Designing a minibinder against a Panaeolus cyanescens inhibitor I9 domain-containing protein

The target, possibly a single domain of this protein: MDTSSTNNTSPVLTINKAENPTGEHIIAVKKDANLEDVIKLAKDPKSVTRLDIIHAFCGTFDKETLDKFLSHPDVRRVSEDGFMDD

The starting binder, 93 residues long: SLIRINIMEFIIKEGAERILEAKDKEEARRLVREIIENLIEKVGVDPEILRKFYRKAMRAIEKEDYGKAAEVLLEILKELNYRDRFRELFLLN

Computed backbone of the complex, before any changes:
Amino acid sequence: MDTSSTNNTSPVLTINKAENPTGEHIIAVKKDANLEDVIKLAKDPKSVTRLDIIHAFCGTFDKETLDKFLSHPDVRRVSEDGFMDD
Amino acid sequence: SLIRINIMEFIIKEGAERILEAKDKEEARRLVREIIENLIEKVGVDPEILRKFYRKAMRAIEKEDYGKAAEVLLEILKELNYRDRFRELFLLN
């Protein structure tokens, strides 16, 4: 799924849902892309939590911003974060 | 307290992939430390749970067995799933 398709098929990203959502989302960026360029699309880039080891970040984003991430060519995954059961 | 499971899974699985590709012991050790630190600080995993996995992974790296180090980190997911299923079984009794 994360491998490039031919030029006439683009993956349509959807948000991977969580069973017990925390309210935050995880935005994973392609290895060859700049993490900061995607972070800058957030309305408050300083508020995000960077996960540099996995080339990702997380935070709280409104629908408008999530839609930008889902359509961005450098974004490889958008997931809800969830709680493990207590 | 609650553990953020999806961030945990991403950190462990993708971090283990990076360890498999580590060029030397120093890089592998740095990756293990960074994974453990992120699990504690950003996910909320109890450090006491992680201590044995940290020691095992570092011993594997000393022997340049990066495959074993990655396997040890993946065992963290199994340990936490086991603890969750164990509580579930007792509560359903």

The target site combines strand residues such as I26, L51 and R76, a hydrophobic loop bearing I53 and I54, and an acidic tail from D81 to D86 that includes the nonpolar F83 and M84. Below, residues belong to the binder unless marked as the target's. Every structure, and every gain, loss or tie, is a computational estimate rather than a measurement. Each trial modifies the best design so far, called the baseline.

1. The changes are I5->V, N6->P, I35->V and K42->N. I5 and N6 hydrogen-bond to the target's tail, I35 touches target I53, and K42 meets target T49 and R50. The model reports greatly impaired binding, with no reliable placement of the binder. Proline lacks a backbone NH and may disturb how helix 1 meets the tail, but no change is isolated.

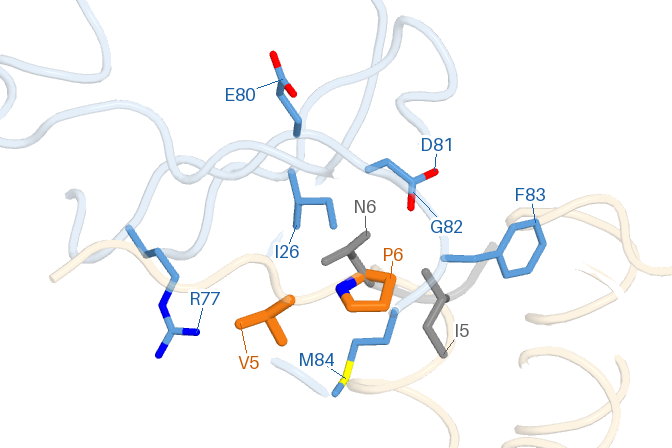
N6->P and I5->V near target D81, G82 and M84, with old side chains gray, new ones orange and target residues blue. Throughout, dashed lines are the polar contacts of just the one model drawn; a bond that most other predictions lack is treated as absent in the text.

2. I3->L alters a loop residue that lies against target M84 and pairs with its backbone. This variant is predicted to lose affinity. Leucine keeps both interactions, so the contacts do not explain the loss.

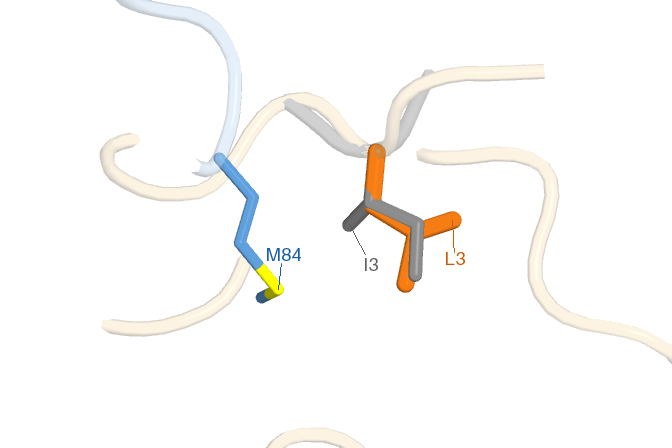
I3->L beside target M84.

3. E88->K reverses a charge in helix 4, at a position with no lasting target contact. The modelled interaction is preserved at about the same strength, and the baseline stands. K88 forms a salt bridge with target D85, and D84 now touches target M84. The bridge may only repay the cost of taking its charges out of water.

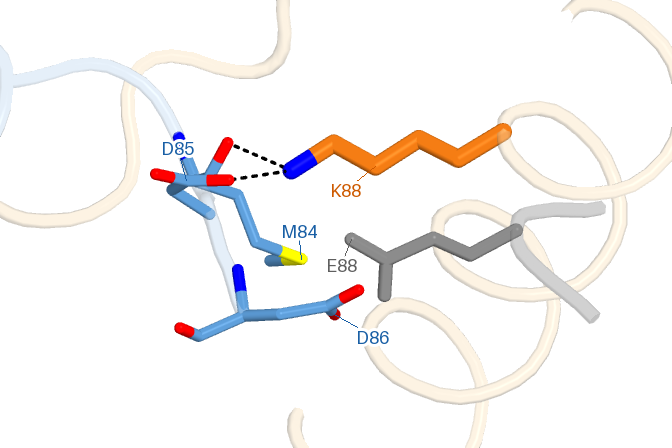
E88->K near target M84, D85 and D86, with the old binder overlaid on the new pose.

4. I7->L comes with D84->H. I7 contacts target I26 and D81, while D84 sits near the like charge of target D85. There is reason to expect stronger binding, and both changes enter the baseline. L7 reaches target L51, and H84 rests on target M84 and D85, hydrogen-bonding to the latter's backbone. Less repulsion and better packing may both help, although N6 loses its backbone bond to target D81.

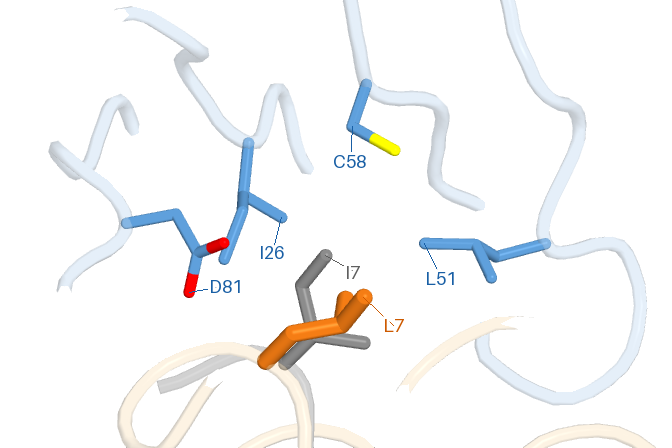
I7->L among target I26, L51, C58 and D81.

5. R4->Y replaces a loop arginine that forms salt bridges with target E24 and D81. Predicted binding is far worse than the baseline's, and no dependable bound arrangement emerges. Neutral tyrosine cannot balance two carboxylates, which suggests that the arginine anchors this loop through its charge.

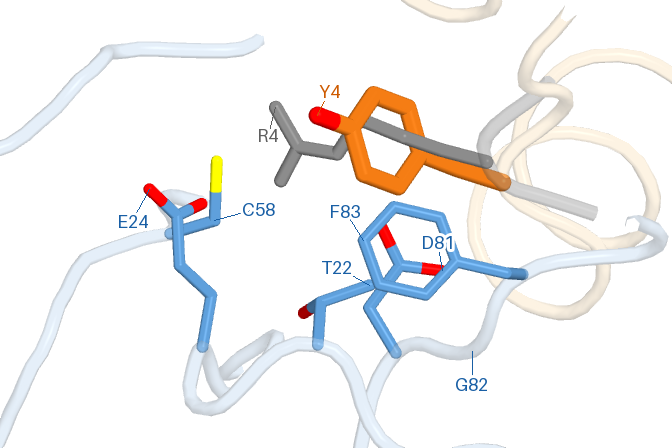
R4->Y near target E24, D81 and F83.

6. This trial combines N6->Q, L7->V, E14->G and E34->D. N6 touches target D81 and G82, L7 target I26 and L51, E14 target I54 and R76, and E34 target I53. Computed affinity falls sharply relative to the baseline. Q6, V7 and D34 keep most contacts, but G14 loses the salt bridge to target R76, and L31 leaves target I53. Glycine, which also destabilizes helices, is a plausible contributor.

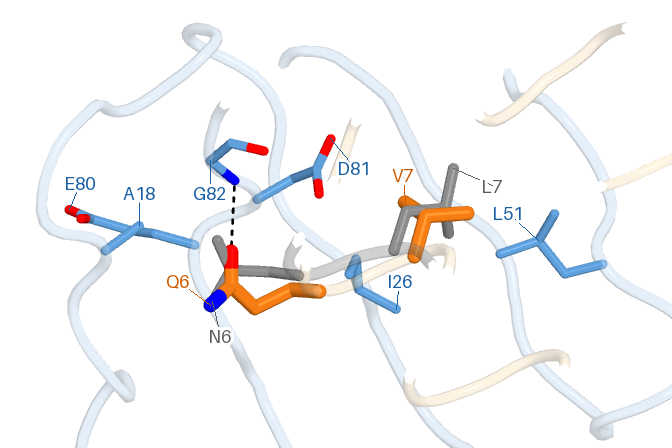
N6->Q and L7->V near target I26, L51, D81 and G82.

7. I3->E and H84->D replace two residues that touch target M84, with H84 also bonded to target D85. The model indicates severely impaired binding and cannot settle on a complex. The target's acidic tail probably repels the added negative charges.

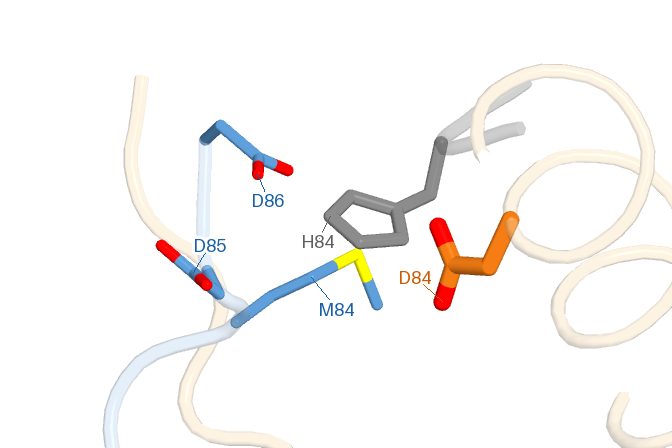
H84->D beside target M84, D85 and D86.

8. I5->V and R18->V both lie in helix 1, where I5 contacts target G82, F83 and M84, and R18 hydrogen-bonds to the backbone of target I53. The variant gains predicted affinity and becomes the baseline. V5 keeps its predecessor's contacts, while V18 only grazes the target. F10 trades target R77 for target A56, and L7 leaves target L51. The helix may sit more favorably, but neither change can be credited alone.

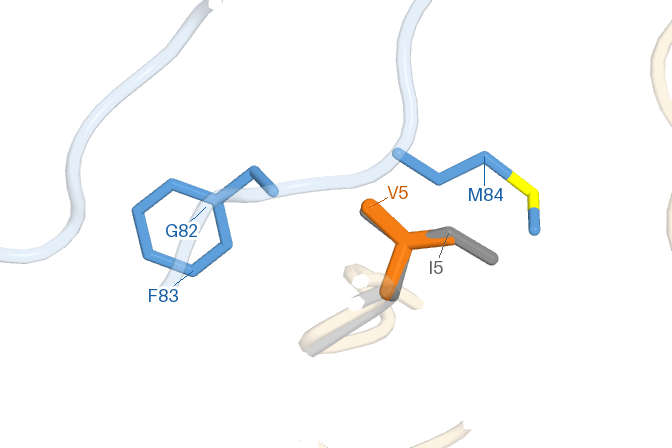
I5->V beside target G82, F83 and M84.

9. L7->A is paired with E88->M. L7 lies against target I26, and E88 against the similarly charged target D86. The modelled interaction is greatly weakened. A7 retains the backbone bond to target D81 but no longer reaches target I26, F10 leaves target A56, and M88 finds no stable partner. New contacts along the tail apparently cannot make up for lost hydrophobic packing on the strands.

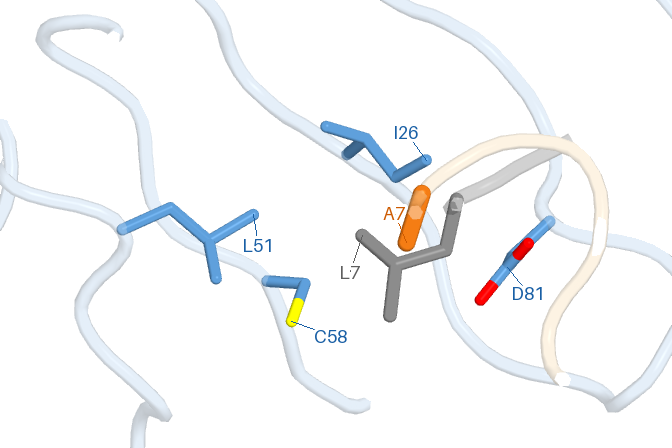
L7->A among target I26, L51, C58 and D81.

10. R4->F and V5->I alter the arginine bridging target E24 and D81 and the valine against target F83 and M84. Binding is expected to be much weaker, and the binder's position becomes uncertain. Earlier baselines accommodate I5, so the missing arginine is the likelier cause, as in trial 5.

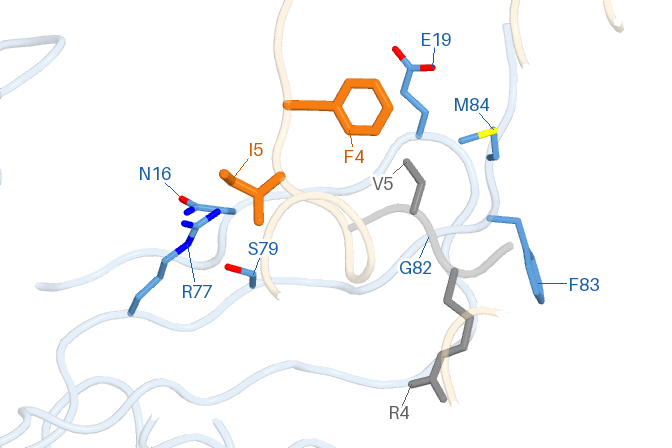
V5->I and R4->F near target G82, F83 and M84, with the variant overlaid on the earlier design's pose.

11. E14->K and I35->V both face the target's hydrophobic loop. E14 touches target I54 and pairs with target R76, while I35 touches target I53. Computed binding is far below the baseline's. K14 still meets target I54 but loses the salt bridge, and V35 scarcely reaches target I53. A positive charge near arginine and thinner packing could both be costly.

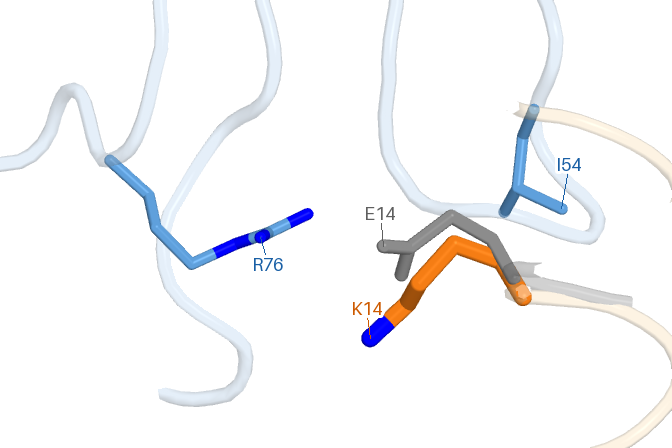
E14->K beside target I54 and R76.

12. E34->L and H84->Y replace residues touching target I53 and target M84 and D85, respectively. Predicted affinity decreases relative to the baseline. L34 keeps its contact, but Y84 holds only target M84, against which I3 no longer packs. Losing histidine's hydrogen bond to target D85 may be part of the cost.

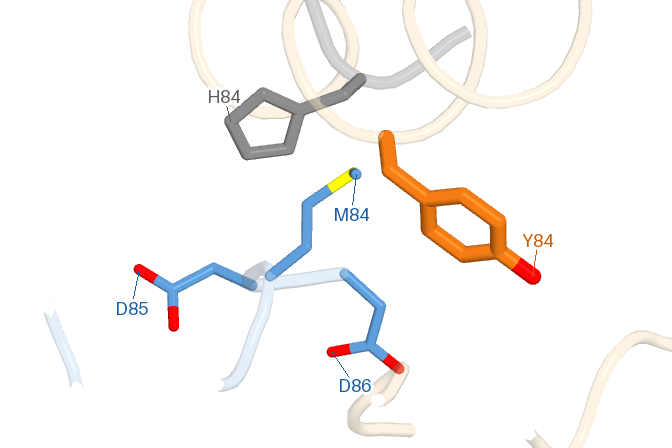
H84->Y beside target M84, D85 and D86.

13. L80->V shortens a helix 4 residue that only brushes target M84. The model reports improved binding, and V80 joins the baseline. Valine now packs against that methionine, perhaps because its compact shape lets the two surfaces fit more closely.

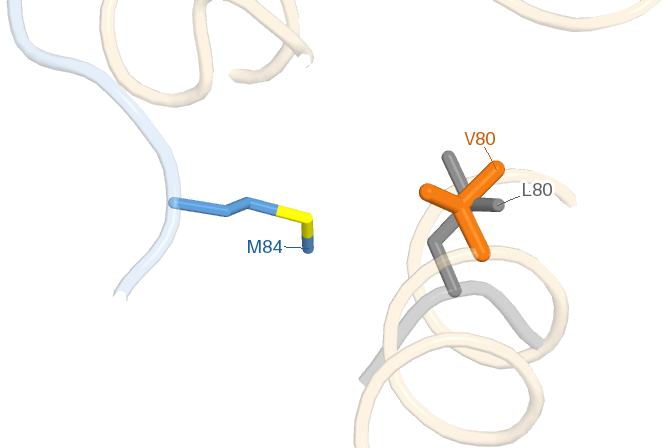
L80->V beside target M84.

14. E14->S and H84->L replace the salt-bridge partner of target R76 and the hydrogen-bond partner of target D85. The variant is predicted to lose much of its affinity. S14 still touches target I54 and L84 target M84, but both polar links vanish, as does V80's packing. Simple contact seems insufficient at one or both positions.

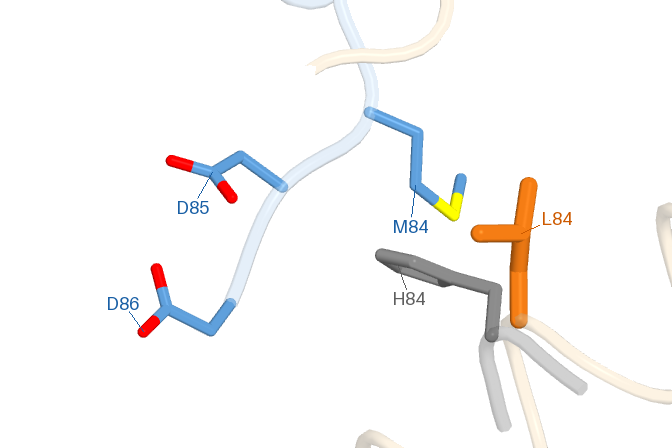
H84->L beside target M84, D85 and D86.

15. N81->K adds a charge at a helix 4 position that skims target M84. The computed interaction is essentially preserved, and the change is not carried forward. K81 remains peripheral and forms no salt bridge, which may be why it matters little. Elsewhere, E88 gains contact with target D86 while V80 loses target M84.

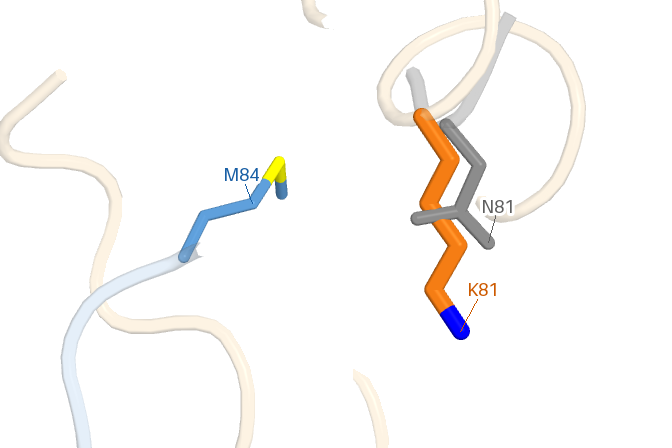
N81->K beside target M84.

16. The changes are I40->K, K42->H, L50->A and E88->K. I40 and L50 have no persistent target contacts, K42 touches target T49 and L51, and E88 grazes target D85 and D86. There is reason to expect stronger binding, and all four enter the baseline. K40 and A50 stay off the interface, H42 keeps only target T49, and L7 gains target C58. K88 bridges to target D85 and lies against target D86. Its charge suits the tail, but E88->K alone is neutral in trial 3, so the gain probably depends on the other changes or the newer baseline.

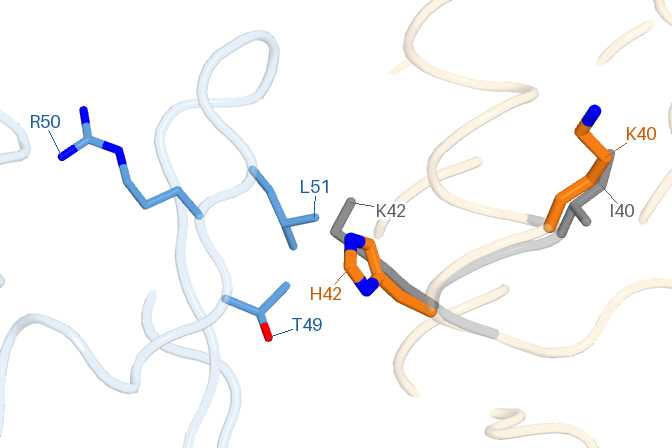
K42->H and I40->K, shown with target T49, R50 and L51.

17. This trial makes L2->F, V5->S, L7->R and H84->E. L2, V5 and H84 all contact the target's tail, and L7 rests on target I26 and C58. Predicted binding is worse than the baseline's. R7 takes over the salt bridges to target E24 and D81 from R4, the backbone pairing with the tail shifts by one binder residue, and F2 and E84 disengage. The new bridges thus appear only to replace old ones while other contacts are lost.

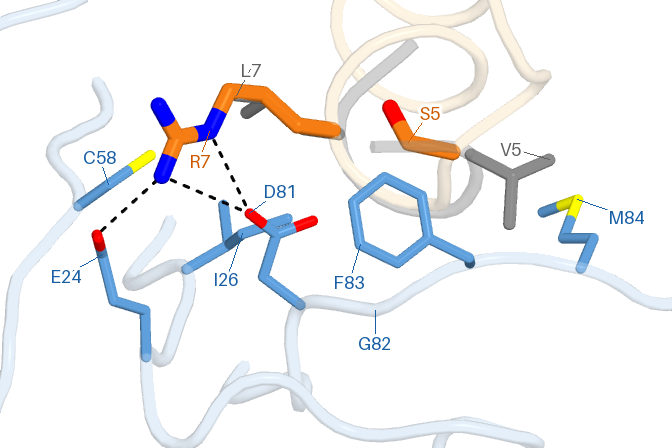
L7->R and V5->S near target E24, I26, D81 and F83.

18. L7->A, H42->Y, V80->N and K88->H come together. L7 touches target I26 and C58, H42 target T49, V80 target M84, and K88 target D85 and D86. Computed affinity drops steeply from the baseline. Y42 gains a hydrogen bond to target E24, but A7 keeps only its backbone bond, N80 and H88 lose contact, and H84 loses its bond to target D85. Loosening at both the strands and the tail probably outweighs the additions.

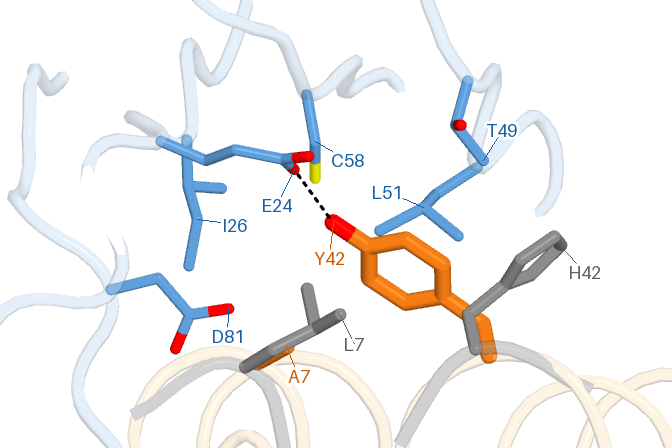
H42->Y and L7->A near target E24, I26, T49 and C58.

The best design overall is that of trial 16, which carries I5->V, I7->L, R18->V, I40->K, K42->H, L50->A, L80->V, D84->H and E88->K. It is predicted to bind far better than the starting binder, and its interface is modelled with confidence.

Its sequence: SLIRVNLMEFIIKEGAEVILEAKDKEEARRLVREIIENLKEHVGVDPEIARKFYRKAMRAIEKEDYGKAAEVLLEILKEVNYRHRFRKLFLLN

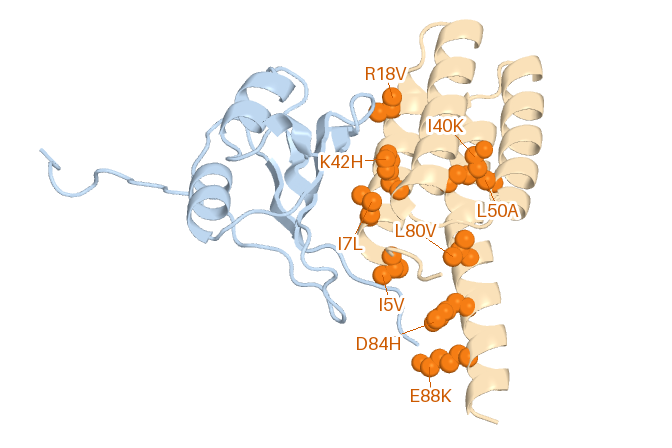
The final complex, with the target pale blue, the binder pale orange and side chains that differ from the start as orange spheres.

The predictions favor a binder that holds the target's tail with both its N-terminal segment and helix 4. In the first, I3 and V5 pair with the backbone of target M84 and G82, N6 hydrogen-bonds to target G82, and R4 supplies a positive charge for target E24 and D81. In helix 4, the favored residues are a compact valine at 80 against target M84 and a histidine at 84 that both packs and hydrogen-bonds. Lysine at 88 complements target D85, though it brings no clear predicted gain alone.

On the strands and hydrophobic loop, the favored design is mostly nonpolar. L7 and F10 cover target I26, I11 meets target L51 and I54, and L31 and I35 lie against target I53. A glutamate at 14 adds a salt bridge to target R76.

The predictions argue most directly against tyrosine at 4 and leucine at 3. Combined changes also suggest avoiding phenylalanine at 4, proline at 6, alanine at 7, a shorter side chain at 35, any of the tested replacements for E14 or H84, and added negative charge beside the target's acidic tail.